Student: The target is ribosomal protein S18 acetylase RimI, from Gammaproteobacteria.

Target sequence: MNRVRKARADDAPRLWQLRIDAILCGCRGHYPRALLDRWTQGTLNNEFVNQVRERFWVIEQCRRVIASGTIDLDSGKLDAIFVCPSAMGTGVGRNMMNHLQHLALDAGLTQIHLEATLNAASFYRRLGFKGDTPSLYHSPRGFNLACILMHKPIA

Starting binder: MKKDEDFDYERYNRVMRRAFALEYLKMKARGESIEALEALRREYYEAYKKDGFEPDEDLDTAVAELQQ

Modelled complex:
Amino acid sequence: MNRVRKARADDAPRLWQLRIDAILCGCRGHYPRALLDRWTQGTLNNEFVNQVRERFWVIEQCRRVIASGTIDLDSGKLDAIFVCPSAMGTGVGRNMMNHLQHLALDAGLTQIHLEATLNAASFYRRLGFKGDTPSLYHSPRGFNLACILMHKPIA
Amino acid sequence: MKKDEDFDYERYNRVMRRAFALEYLKMKARGESIEALEALRREYYEAYKKDGFEPDEDLDTAVAELQQ
């Protein structure tokens, strides 16, 4: 049974590890290893805890958080969908996307958009996202991530 | 020597070169300074260097291709 809910601050340690696992598993082979190591280094800090409390949605399965996602309802930008490796390929990412898109529709948005990792672009395309413009995401953590700009009309 | 035989190096480089070229041309069209354009070039080469790679082609080749 999957349940979608707002994240709480005490989800942050689990979400920190989930993102590390999802990045290392999902992006393997698509990015240089050194970049993935830098992307996943560091420790949980208060900034991440605040972002989790303020912006994150999670999916629980059997009382365990197995996915996360965020959307900025002012701009329609999704930041990231992360799915734990054991749940990848089982429809969990679509479940999160459906939820975030529903929030956007309720907020009156007519389009959502994101910066897709190279490995996720095909997943988003299957969900109806369009676009193939490459770009470089500048992380506040001091690394740069190649991505594909994608958007999806909603209505 | 290569530790990640599954790494899709060709696709990664194609994306990086095209990302550079698109941003370069946007900045040039906005009238950004020569210093800003060179900083962009340096940023991309530094990203490659941090990752242990070099571009498979000169980044300027991708710029020329977009101007056709």

All structures and outcomes here are computed predictions, with no binding measurements behind them.

What does K50D do to the binder?

Tutor: K50, in the second helix, has a backbone hydrogen bond to target R38. With aspartate, predicted binding is reduced. That bond survives, so the cause is unclear, though binder E43 loses its hold on target H138.

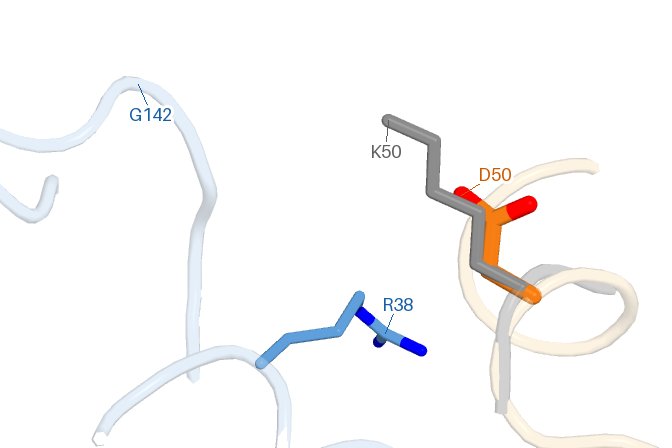
K50D beside target R38 and G142, with the old side chain gray, the new one orange and target residues blue. Here and below, any dashes link polar atoms that lie close in one sampled model; the description keeps to bonds found in a majority of the models.

Student: What about D4L together with Y12K?

Tutor: D4, in the opening loop, grazes target G29 and R33, while Y12, in the first helix, rests against target Y31 and P32. Predicted affinity falls sharply, and the variant cannot be placed reliably on the target. Trading an aromatic ring for a charge beside that ring pair may be costly, but D4L could also contribute.

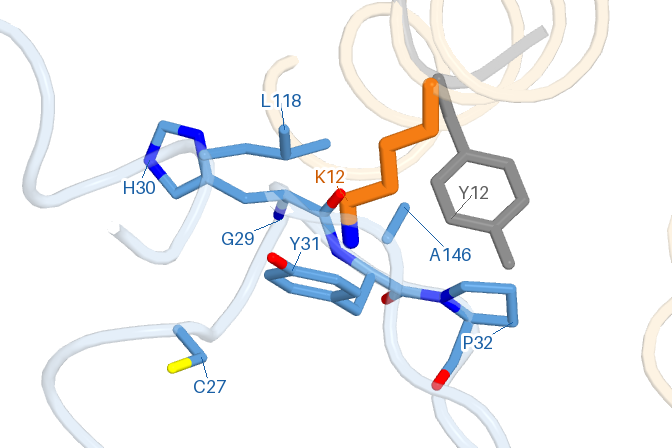
Y12K laid onto the parent's pose, near target Y31, P32 and L118.

Student: And A47V?

Tutor: A47, in the second helix, just reaches target N144. The change is computed to be unfavorable. Valine makes similarly faint contact, and binder E43 lets go of target H138. Perhaps a branched side chain suits this helical position poorly.

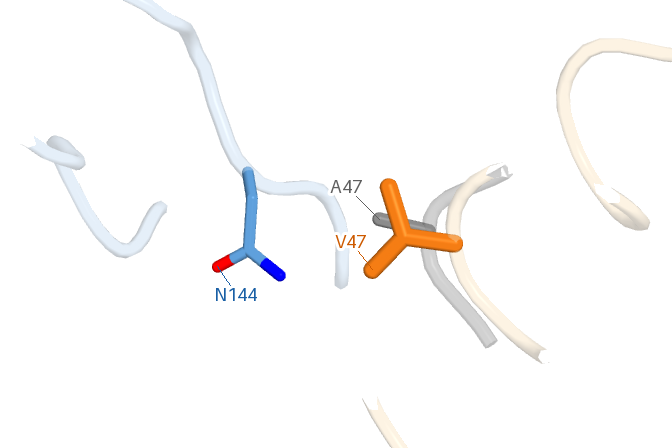
A47V beside target N144.

Student: What happens with F7A?

Tutor: F7, in the opening loop, lies against target H30, Y31 and P32. Alanine is predicted to diminish binding greatly. It makes no lasting contact, and binder D8 loses its backbone hydrogen bond to target G29. Binder Y9 now meets target Y31 and P32, but apparently cannot replace the phenyl ring as an anchor.

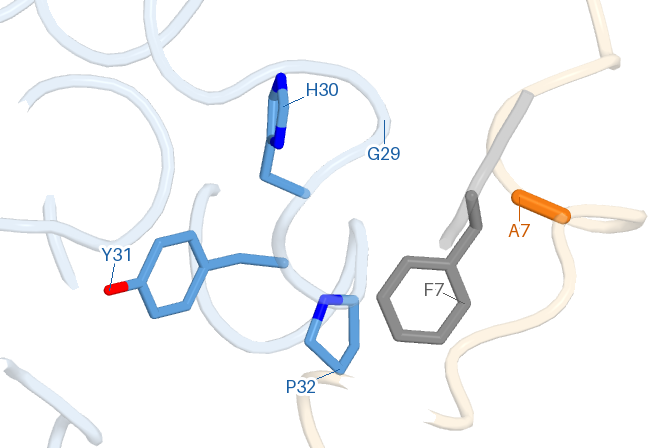
F7A beside target G29, H30, Y31 and P32.

Student: How does M16L with A47S fare?

Tutor: M16, in the first helix, contacts target L136, and A47 brushes target N144. Predicted binding is improved, and this variant becomes the parent sequence. L16 meets target A146, while S47 stays lightly against N144. Binder A19 and F20 now cover target L136, and binder Y12 reaches target L118. The nonpolar face may fit better, though neither change can be credited alone.

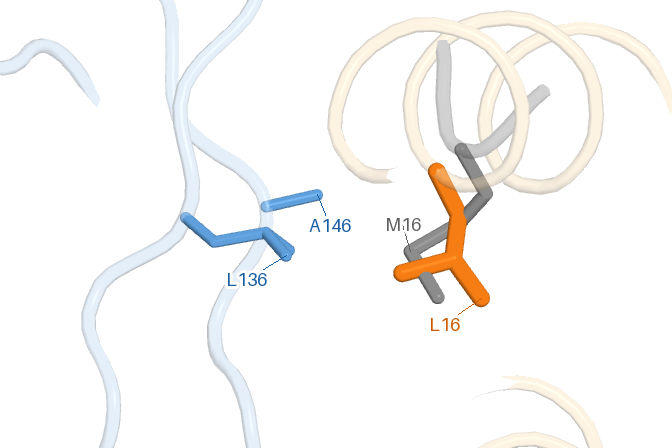
M16L beside target L136 and A146.

Student: On that parent, what does D8M do?

Tutor: D8 has the backbone-to-backbone hydrogen bond with target G29. Predicted affinity falls. Methionine spreads over target G29 through P32, while binder F7 loses G29, H30 and Y31. The new nonpolar side chain seems to displace a better-suited neighbor.

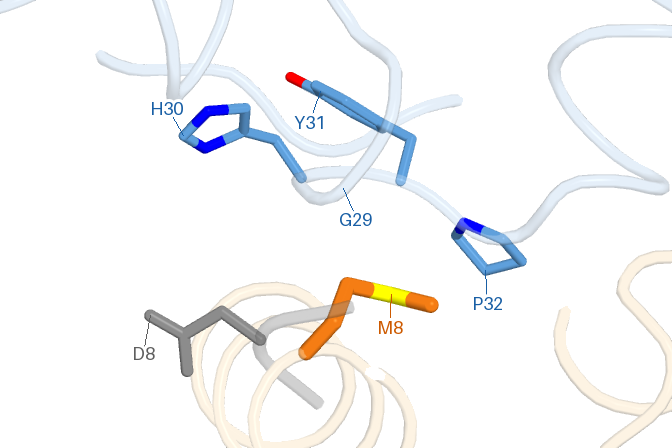
D8M beside target G29, H30, Y31 and P32.

Student: And D56S?

Tutor: D56 sits in a loop after the second helix, with no persistent target contact. Predicted binding is unchanged, so the parent sequence stays. Serine also remains clear of the target, which probably explains the tolerance.

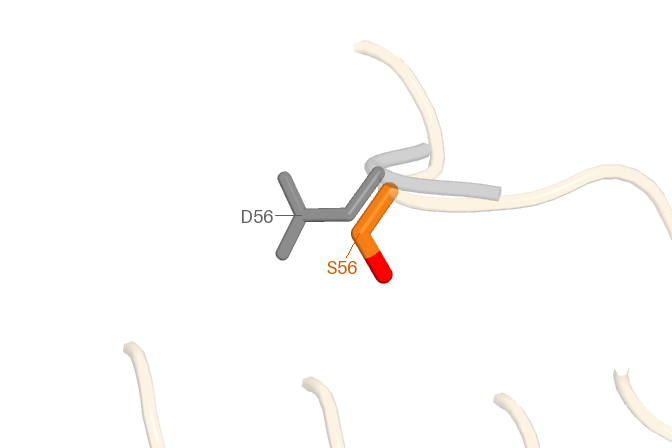
D56S, with no target residue close enough to draw.

Student: What about E23Q?

Tutor: E23, in the first helix, lies against target H138 and hydrogen-bonds to it. Predicted affinity holds about level, and E23 is kept. Glutamine makes no stable contact, suggesting that this bond adds little overall.

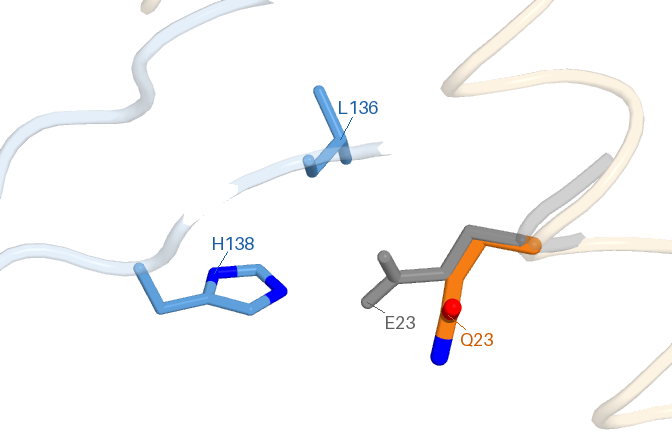
E23Q near target L136 and H138.

Student: Suppose L22F is combined with K50E?

Tutor: L22, in the first helix, rests on target P134. K50 hydrogen-bonds to target R38 through backbone and now also to the backbone of target G142. The pair is computed to be strongly unfavorable. F22 touches target T133 and P134, and E50 forms a salt bridge with R38, but the G142 bond disappears and binder D8 and R11 lose their hydrogen bonds. Together with K50D, this hints that an acid is unwelcome at 50, although L22F may share responsibility.

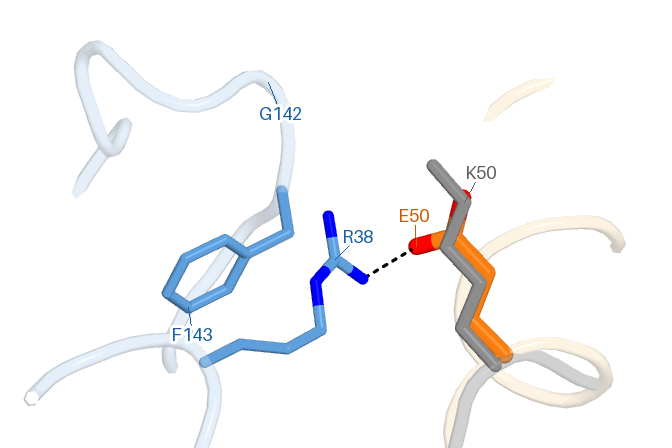
K50E beside target R38, G142 and F143.

Student: And L22E with S47H?

Tutor: L22 covers target P134, and S47 skims target N144. Predicted binding is greatly reduced. E22 contacts target T133 instead of P134, H47 only grazes target L35 and N144, and binder F20 loses N144. A charge may be a poor partner for proline's nonpolar ring, or histidine too bulky at 47.

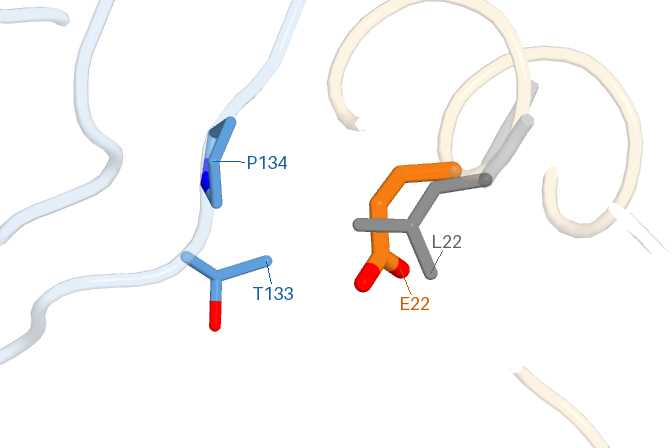
L22E beside target T133 and P134.

Student: What does F20W do?

Tutor: F20, in the first helix, sits against target L136 and N144. There is no appreciable change in predicted binding, so F20 stays. Tryptophan keeps both contacts. Binder S47 gains a hydrogen bond to N144 while binder D8 and R11 lose theirs, so gains and losses may cancel.

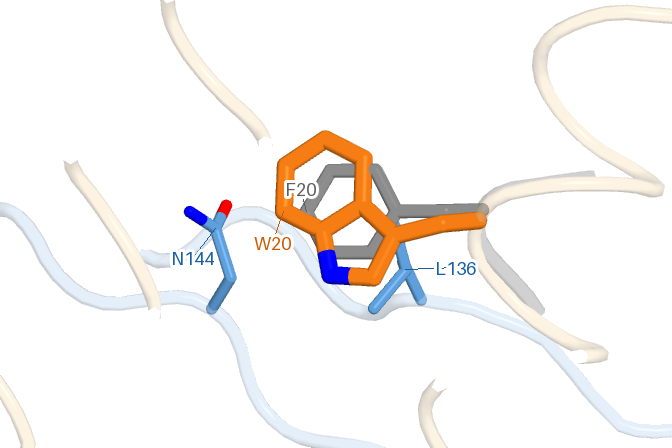
F20W beside target L136 and N144.

Student: How about E23L?

Tutor: This replaces the glutamate bonded to target H138. Predicted binding is essentially unchanged, and the parent sequence remains. Leucine only brushes target L136 and H138. As with glutamine, the hydrogen bond appears dispensable.

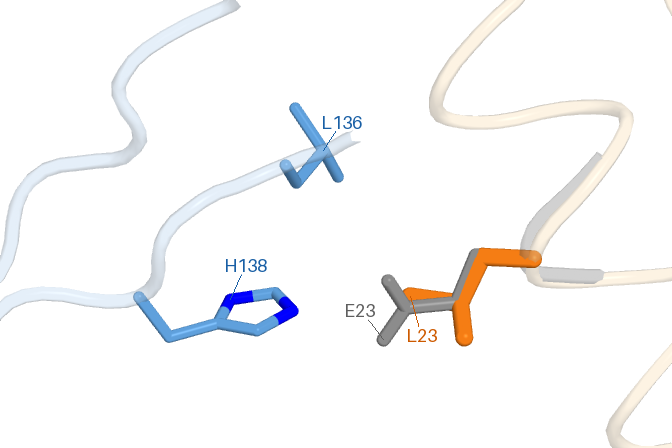
E23L beside target L136 and H138.

Student: What of F7L plus L22M?

Tutor: In this parent, F7 spans target G29 through P32, and L22 lies on target P134. Together the changes are predicted to diminish binding. L7 retains H30, Y31 and P32, while M22 has only slight contact with target T133 and P134. A smaller anchor at 7 or looser packing at 22 could be responsible.

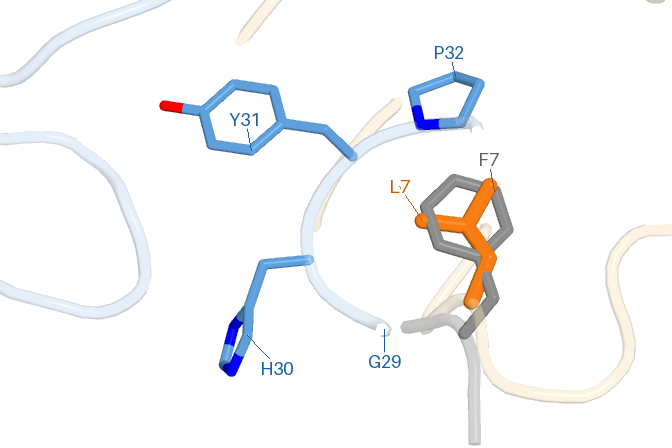
F7L beside target G29, H30, Y31 and P32.

Student: And F53I?

Tutor: F53, in the loop after the second helix, touches target P32. Predicted affinity rises, making this variant the parent sequence. Isoleucine has no lasting target contact, and binder F7 loses target G29, so the contacts do not explain the gain.

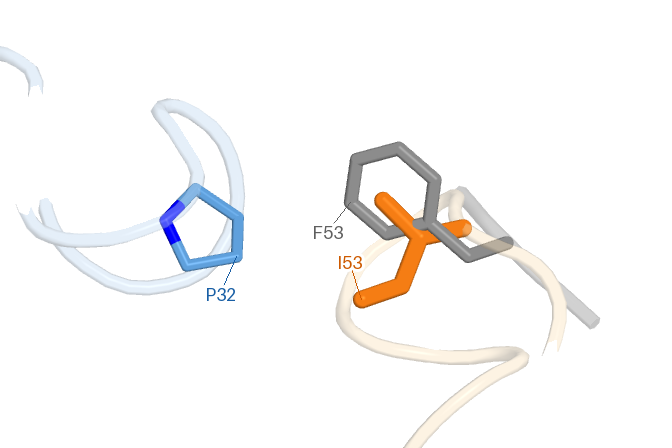
F53I near target P32.

Student: What happens with R18Y and E43D?

Tutor: R18, in the first helix, leans on target P134, and E43, in the second, now hydrogen-bonds to target N144. The pair is computed to be neutral and is not carried forward. Y18 and D43 preserve those interactions, suggesting that a ring can replace arginine's long stem and the shorter acid still reaches.

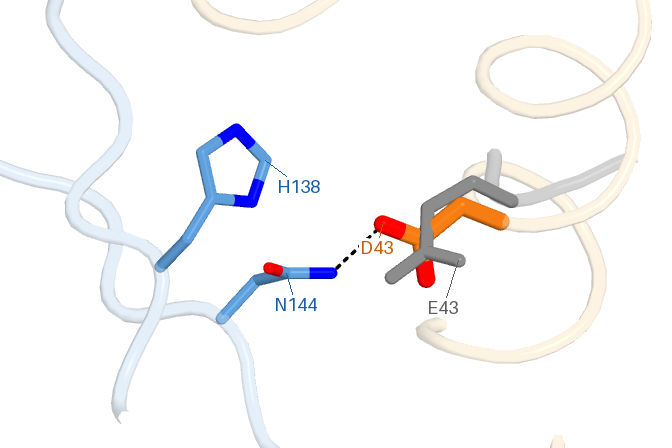
E43D near target H138 and N144.

Student: And D8S with L22D?

Tutor: D8 has its backbone bond to target G29, and L22 contacts target P134. Predicted affinity falls steeply. The binder adopts a different pose, with S8 making no stable contact and D22 hydrogen-bonding to target N144. Disturbing both sites may undo the original arrangement, though their separate effects are unknown.

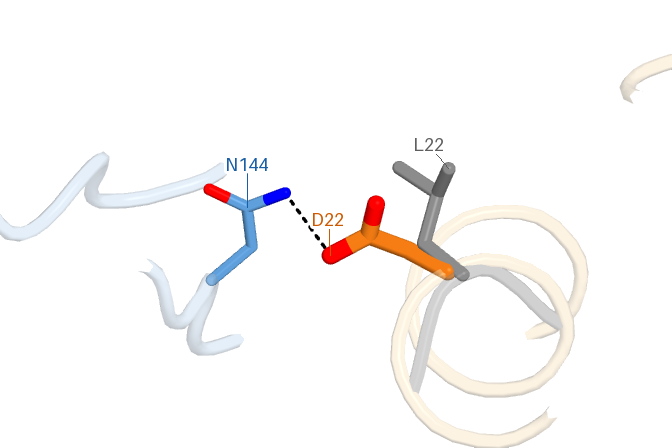
L22D near target N144, with the old binder laid onto the new pose.

Student: What does R11E do?

Tutor: R11, in the first helix, lies against target L118 and hydrogen-bonds to its backbone. Predicted binding stays about the same, and R11 is retained. Glutamate bonds to target H30 instead, so the arginine's contacts seem not to be essential.

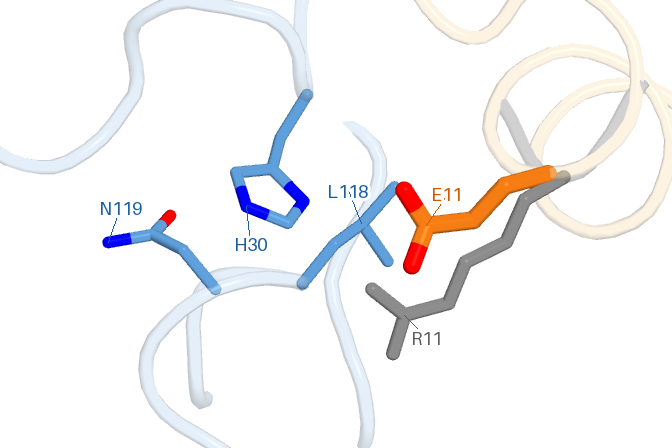
R11E near target H30, L118 and N119.

Student: How about D51W?

Tutor: D51, in the second helix, touches target P32 and forms a salt bridge with target R38. Tryptophan is computed to be highly unfavorable. It contacts target P32, A34, L35, R38 and F143, but the salt bridge is gone, as is binder K50's backbone bond to R38. The broader contact apparently cannot repay the lost charge pairing, and bulk may add strain.

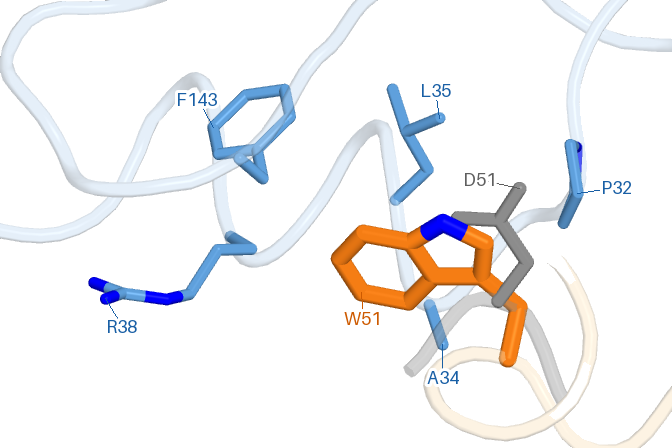
D51W beside target P32, A34, L35, R38 and F143.

Student: And R11D?

Tutor: This replaces the arginine that meets target L118 and bonds to its backbone. Predicted binding is unchanged, so the parent sequence stands. Aspartate scarcely reaches L118, and no replacement bond appears. With both acids tolerated, position 11 seems to need neither the positive charge nor that bond.

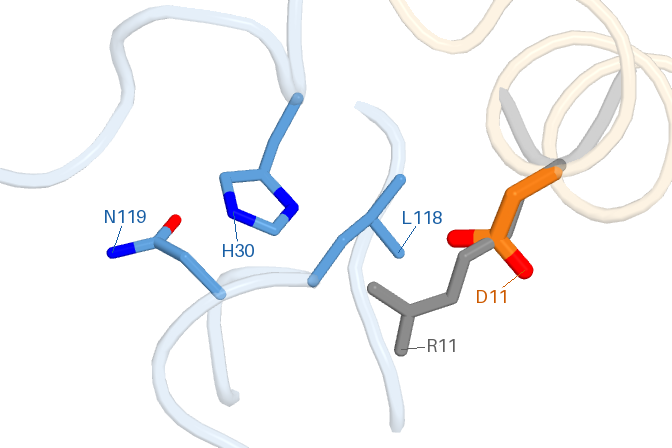
R11D near target H30, L118 and N119.

Student: Which design comes out best overall?

Tutor: The one carrying M16L, A47S and F53I. Its predicted binding is improved over the start, and its interface is modelled with confidence.

Final binder: MKKDEDFDYERYNRVLRRAFALEYLKMKARGESIEALEALRREYYESYKKDGIEPDEDLDTAVAELQQ

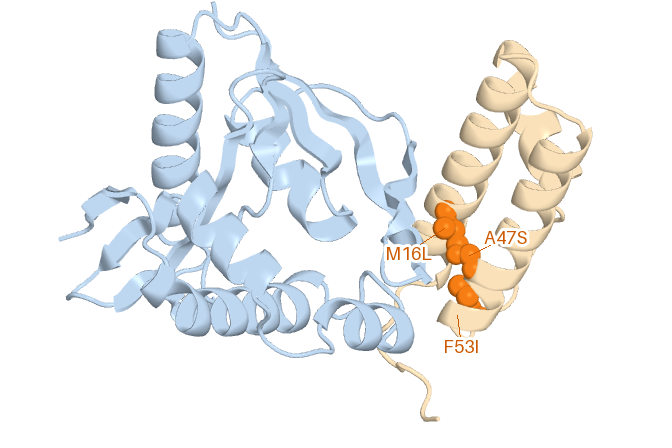
The final complex, with the target pale blue, the binder pale orange and side chains that differ from the start as orange spheres.

Student: What does this target want from a binder?

Tutor: The predictions favor aromatic cover for the target's H30, Y31 and P32 loop, most clearly from binder F7 and probably from Y12, with D8 alongside bonding to target G29. They also favor a largely nonpolar first-helix face: V15 on target L118 and I148, L16 on A146, A19 and an aromatic residue at 20 on L136, and L22 on P134. Leucine looks safest at 22, although its replacements all came with other changes.

On the second helix, they favor a small side chain at 47, where serine bonds to target N144 in the final design, lysine at 50, and aspartate at 51 to pair with target R38. Just beyond it, isoleucine is preferred to phenylalanine at 53. Binder positions 11, 23 and 56 tolerate the substitutions tried, as do 18 and 43 together.

The predictions argue against shrinking F7, putting a competing nonpolar side chain at 8, adding bulk at 47 or 51, and placing acids at 50 or, less certainly, at 22.